Fitting a nanobody to the helical face of an anti-anti-sigma factor

A protein surface that mixes oily and charged groups poses a problem: a binder has to cover the hydrocarbon without stranding a charge away from water or against another of the same sign. This site, on an anti-anti-sigma factor from Ilumatobacter, is mostly helical, with leucines, isoleucines and small residues alongside aspartates, arginines and a histidine.

Target sequence: MSPLGRIRERGDGTTVVDLDGDADLGALPTLHQLLTRAVDRATNVVLVDLDGLTVLDDAALGLVIGAAAAARRRGVELRLVCTEPRRRERLADTRLDQIVPVDDRTTH

Starting nanobody: QVQLVESGGGLVQPGGRLRLSCAASGFSSSTLVYQWYRQSPGTERELVAAIIVFLDKTDYGDSVKGRFTISRDNAKTTVYLEMNSLKPEDTATYYCSAFVDYGQYWGRGTQVTVSS

Predicted structure:
Amino acid sequence: MSPLGRIRERGDGTTVVDLDGDADLGALPTLHQLLTRAVDRATNVVLVDLDGLTVLDDAALGLVIGAAAAARRRGVELRLVCTEPRRRERLADTRLDQIVPVDDRTTH
Amino acid sequence: QVQLVESGGGLVQPGGRLRLSCAASGFSSSTLVYQWYRQSPGTERELVAAIIVFLDKTDYGDSVKGRFTISRDNAKTTVYLEMNSLKPEDTATYYCSAFVDYGQYWGRGTQVTVSS
């Protein structure tokens, strides 16, 4: 298991990135690799699940936005999963939720 | 093709100042994050500073916070690292790095030596 998370497939063309731990400046190369692999594997949707993270730094958010753009160019939609209220507020305050769709549960 | 070229390194006394530059060229679209890393012989590469372009925010490693400033020239694709109150432990090769949509790119590095 990667120190930052794992990639799994759901059989409906959805690739899920389950993040865990600290997505900080030190984790940027690992995060970038996970996101790139997920975008490359997905045929329809990438779900990036933020709920397992303890720390999510702004640089990590920058990489997520880049991955969403890369996915779009490949015909794949990248979406975030975030149920934690304070983090959802932060995504709204930075207007990231206007750029990358944010789901409140992985039931999608 | 993407290129990053650092300059501005040199020899400086403790307490001194230096300004590093990173000229970026060959970018077809937007850069996501610009970074400065440093590495001393026998150590792992250390993240020094970052600009998160989308958020227009900067971030710093704990060892340099308050002493170093990362910035960018709007007129040109040039990234700077202003280093103040330099200490011997700041001695390292400093590398400019950029995350773009499809990869992470590195410069060749520039040497900074802080010594009496």

Residues are numbered sequentially along each chain, not by an antibody scheme. Nothing here was measured: the structures are models, and every effect on binding is a computational judgment of a predicted interface. Each step was made on, and compared with, the best design so far, called the reference.

Step 1. L32N + I52T + Y102M was computed to be favorable and became the reference. In the binder's CDR3, Y102 had made no lasting contact, whereas M102 lay against target L35, T36, A67 and A70, its backbone hydrogen bonding to target H32. In CDR2, T52 added hydrogen bonds to the backbone of target D58 and A59. CDR1's N32 only grazed the target, and binder K57 lost its salt bridge to target D58. The new nonpolar contacts and hydrogen bonds plausibly outweighed that loss, but no single replacement can take the credit.

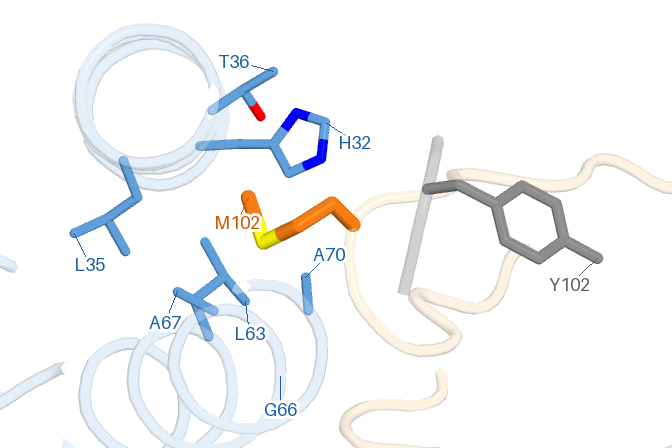
Y102M near target H32, L35, T36, A67 and A70, with the old side chain gray, the new one orange and target residues blue. Here and below, any dashes link polar atoms that lie close in one sampled model; the text counts only contacts that most of the models share.

Step 2. F99Y, in CDR3, was expected to help and was carried forward. Both rings rested against target H32 and L63, so the contacts do not explain the gain. Tyrosine keeps the ring's shape and adds a hydroxyl, which may suit a partly exposed spot.

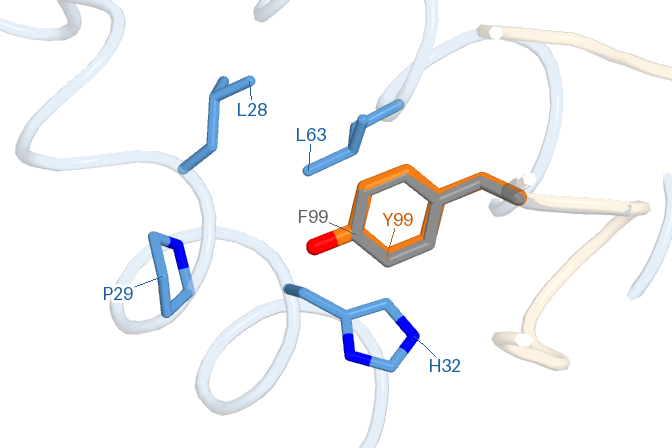
F99Y beside target L28, P29, H32 and L63.

Step 3. T52D + L55I + Y99W was computed to be strongly unfavorable. The binder settled into a different position. Its D52 met target L25 without threonine's hydrogen bonds, and its I55 only brushed target D58, where leucine had also reached L61 and T94. The bulkier W99 added target L28 and P29, but a wider footprint for one residue did not rescue the combination.

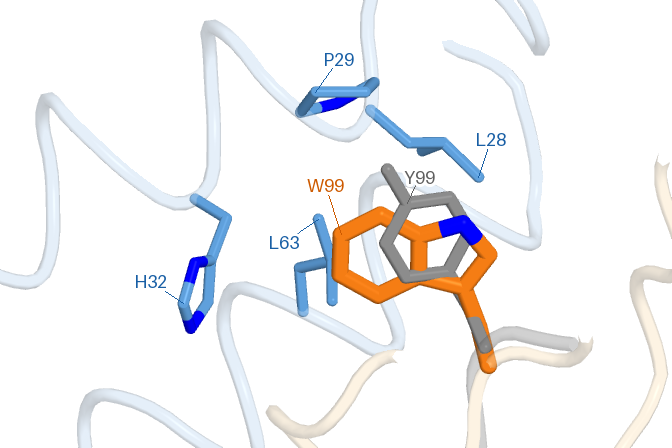
Y99W near target L28, P29, H32 and L63, with the old binder laid onto the new pose.

Step 4. D59I, in CDR2, was expected to hurt badly. The aspartate had looked awkward near target D57 and D58, both also negative, yet it touched target L25 and hydrogen bonded to the backbone of target A59. With isoleucine, whose side chain cannot hydrogen bond, the binder could not be placed reliably. That polar link may have mattered more than the repulsion.

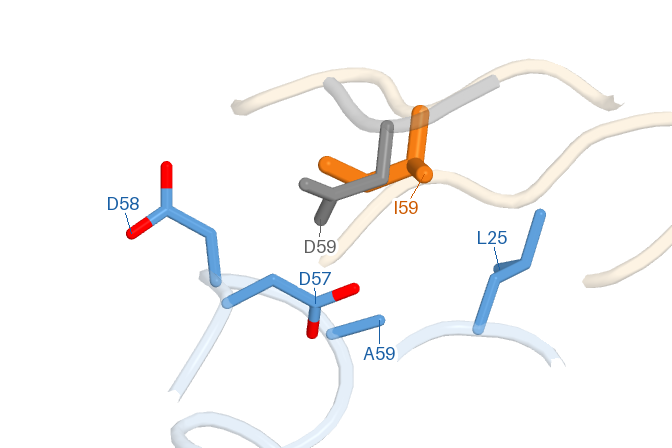
D59I beside target L25, D57, D58 and A59.

Step 5. F54L + D59E + Y99R came out as highly unfavorable in the computation, again without a trustworthy arrangement of the complex. It removed the CDR2 ring that covered target I65, R95, L96 and I99, lengthened the binder's hydrogen-bonding acid, and substituted a charge for the ring beside target H32 and L63. Any of these could have been responsible.

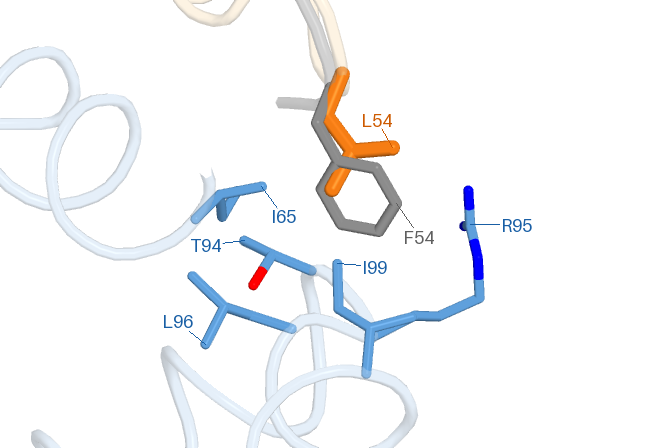
F54L near target I65, R95, L96 and I99, with the variant laid onto the earlier design's pose.

Step 6. The CDR2 pair A50I + F54Y was computed to be unfavorable. Binder I50 pressed more closely against target L25 and A59 than alanine had, but Y54 kept only target I65 and I99, letting go of R95 and L96. Binder T52 also lost its hydrogen bonds to the target backbone. Extra bulk at 50 or a hydroxyl in a largely oily patch may have displaced the loop.

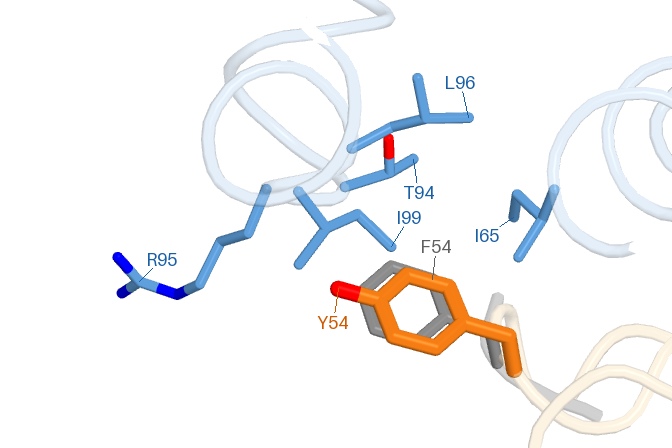
F54Y among target I65, T94, R95, L96 and I99.

Step 7. D101G, in CDR3, was computed to be roughly neutral, so the reference stood. The aspartate had formed a salt bridge with target R73, while glycine merely skimmed target G66. Exposed salt bridges often contribute little because water solvates the separate charges well, and that may have applied here.

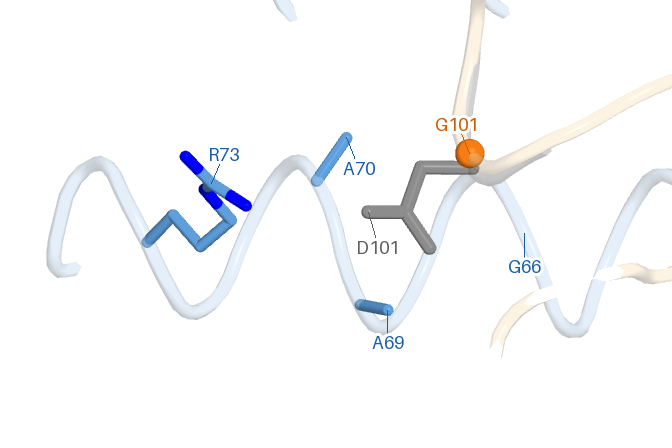
D101G facing target G66, A69, A70 and R73.

Step 8. D59G was expected to hurt. Glycine hardly reached target L25 and lost the hydrogen bond to target A59, while binder T52 shifted toward target A59 and G62 and gave up its bond to the D58 backbone. As with isoleucine, removing the like charge brought no net benefit, suggesting that the aspartate helped organize this part of CDR2.

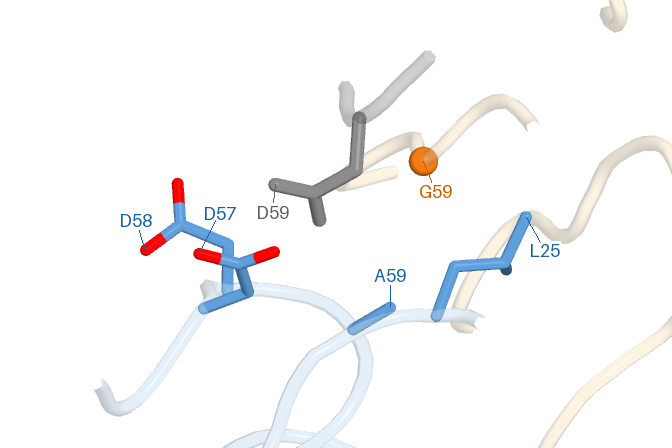
D59G beside target L25, D57, D58 and A59.

Step 9. T31I, in CDR1, proved favorable in the computation and joined the reference. Neither residue held a persistent contact with the target, and elsewhere binder V33 and T52 eased away from target L63 and D58, respectively. The contacts leave this gain unexplained.

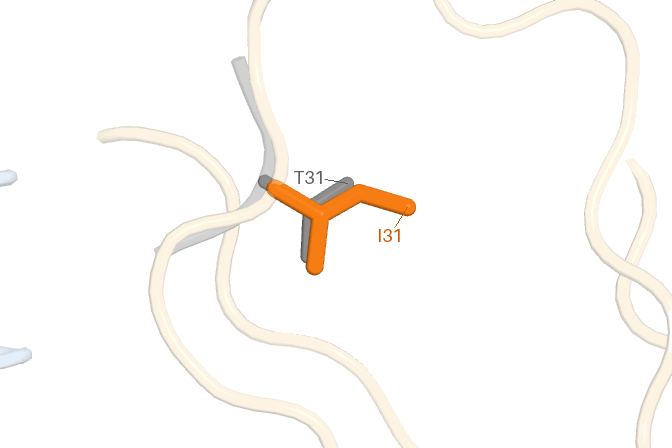
T31I, with no target residue close enough to be drawn.

Step 10. For D101K, the computed effect was strongly unfavorable. Lysine still lay against target R73, but a positive charge now faced another where a salt bridge had been. Since glycine was tolerated, the likely cause was the added repulsion more than the missing attraction.

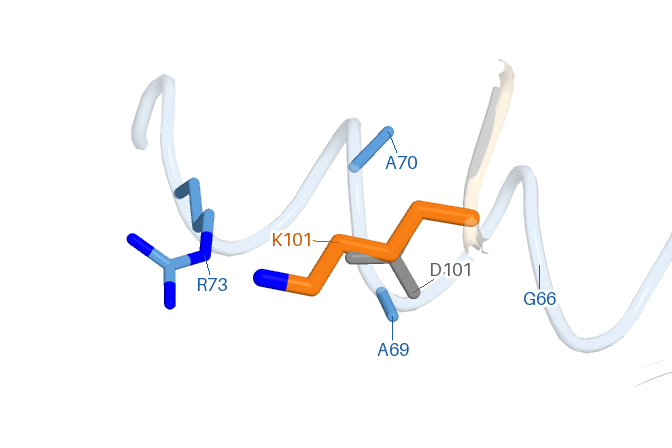
D101K facing target G66, A69, A70 and R73.

Step 11. G103A was expected to help and was kept. This CDR3 glycine had lightly touched target H32, and alanine made no regular contact, though binder D59 gained one with target D58. Alanine restricts the backbone more than glycine and might have steadied the loop, but the contacts offer no direct explanation.

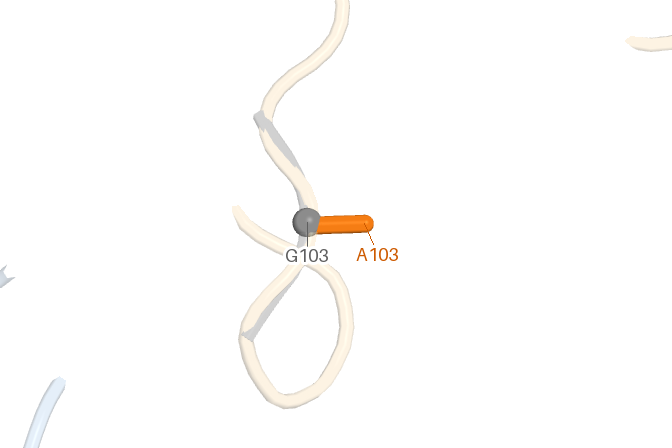
G103A, with no target residue near enough to appear.

Step 12. N32E was computed to be very unfavorable. Asparagine had hovered at target G62, I65 and G66, whereas glutamate sat directly against G66. This stretch of helix offers no positive side chain, so the closer fit probably came at the cost of partly burying an unpaired charge.

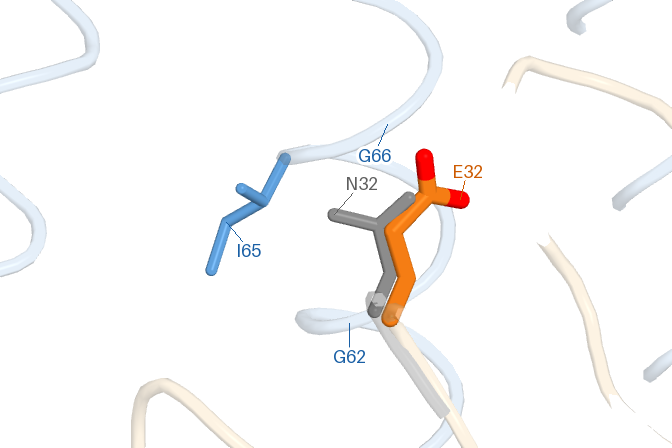
N32E over target G62, I65 and G66.

Step 13. A50V was expected to hurt considerably. Valine made firmer contact with target L25, but framework L47 lost target L28, and binder D59 lost both its contact with target D57 and a hydrogen bond it had by then formed to the D58 backbone. As in step 6, a branched residue here came with lost hydrogen bonds nearby, hinting at limited room.

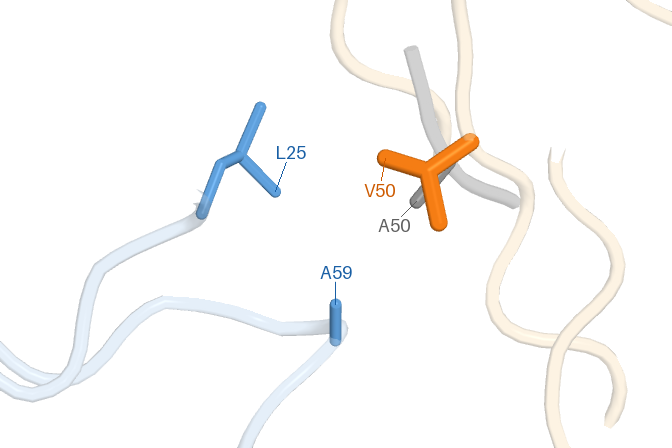
A50V next to target L25 and A59.

Step 14. S29P + D101N made little computed difference and was not adopted. Position 29, in CDR1, stayed off the target either way. Binder N101 gave up the salt bridge and only lightly met target G66, A69 and R73, consistent with an uncharged residue being acceptable there.

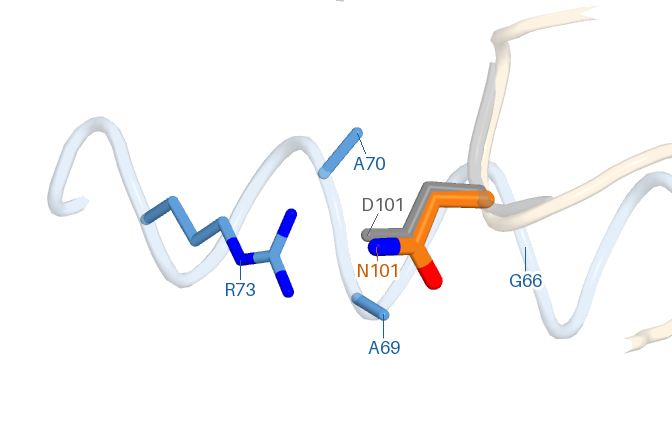
D101N facing target G66, A69, A70 and R73.

Step 15. The computed effect of V53P + M102L was favorable, and both entered the reference. Binder L102 kept the backbone hydrogen bond to target H32 and contacts with L35, A67 and A70, and reached V39 in place of T36. Like the valine before it, CDR2's P53 stayed clear of the target. Binder N32 and D101 drew closer to target G66 and A70, respectively, while T52 lost its bond to target A59. Leucine may have fitted the nonpolar patch better, or proline may have stiffened CDR2; the two were not separated.

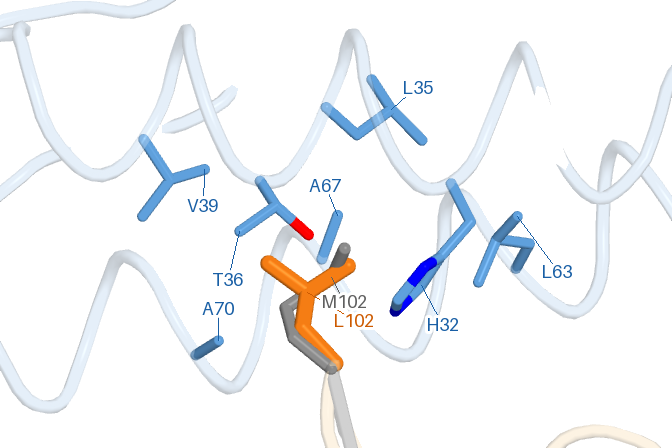
M102L among target H32, L35, T36, V39, A67 and A70.

Step 16. L102Y, restoring the starting residue, was expected to hurt. Tyrosine kept the backbone bond to target H32, touched T36, V39 and A70, and added a hydrogen bond to target D40. However, it left target L35 and A67, and binder Y99 lost target L28. The new polar contact apparently did not repay the lost nonpolar fit.

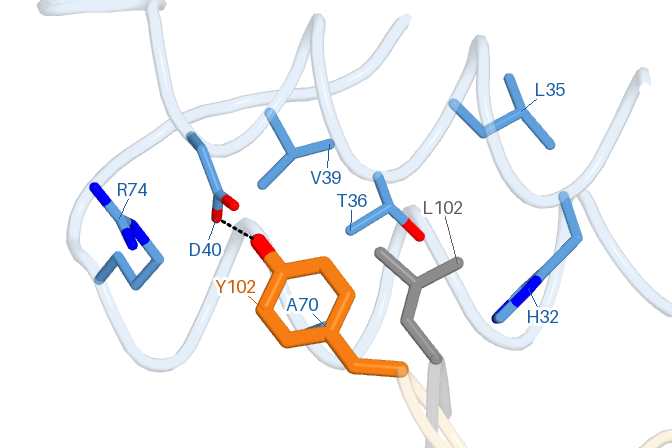
L102Y near target H32, L35, T36, V39, D40 and A70.

Step 17. T52D alone was computed to be severely unfavorable, leaving no dependable model of the complex. Threonine had been in only light contact with target D58, A59 and G62, but aspartate would bring another negative charge toward D58. That probable repulsion may also have contributed in step 3.

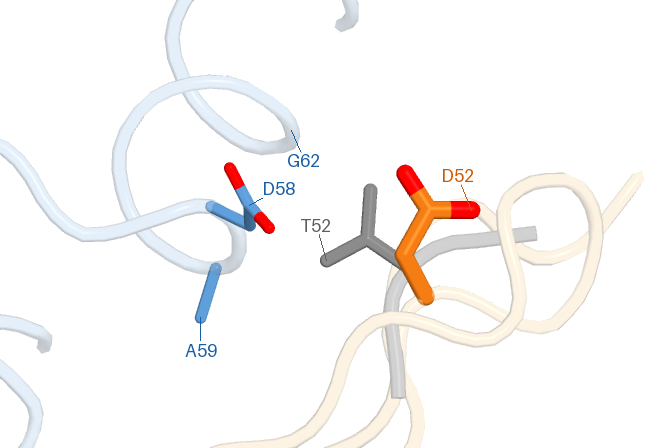
T52D beside target D58, A59 and G62.

The best design overall came from step 15 and carried T31I + L32N + I52T + V53P + F99Y + Y102L + G103A. Its interface was modelled with confidence, and its predicted binding was far better than the starting design's.

Final nanobody: QVQLVESGGGLVQPGGRLRLSCAASGFSSSINVYQWYRQSPGTERELVAAITPFLDKTDYGDSVKGRFTISRDNAKTTVYLEMNSLKPEDTATYYCSAYVDLAQYWGRGTQVTVSS

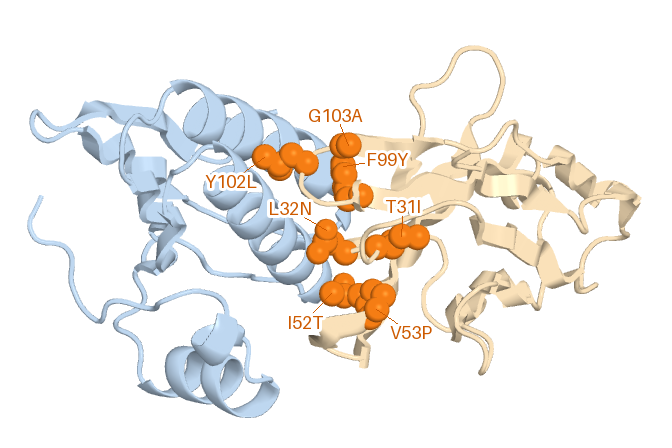
The final complex, with the target pale blue, the binder pale orange and side chains that differ from the start as orange spheres.

The predictions favor a binder that covers this target's nonpolar patches with closely fitted side chains. They favor an aliphatic residue such as leucine at binder 102 against target L35, V39, A67 and A70, and tyrosine at binder 99 against target L28, H32 and L63. Binder F54 covers target I65, R95, L96 and I99, and binder L55 meets target D58, L61 and T94, though these two were only ever changed in combinations. Framework L47 adds cover for target L25 and L28.

At the acidic edge, the models favor aspartate at binder 59, hydrogen bonded to the backbone of target D58 and A59 despite the nearby like charges, along with a small alanine at 50 and an uncharged threonine at 52. Binder 101 can be acidic or neutral. Away from direct contact, they prefer isoleucine at 31 and alanine at 103, for reasons that remain uncertain. They argue against acids at binder 32 and 52, branched bulk at 50, and a positive charge at 101 facing target R73.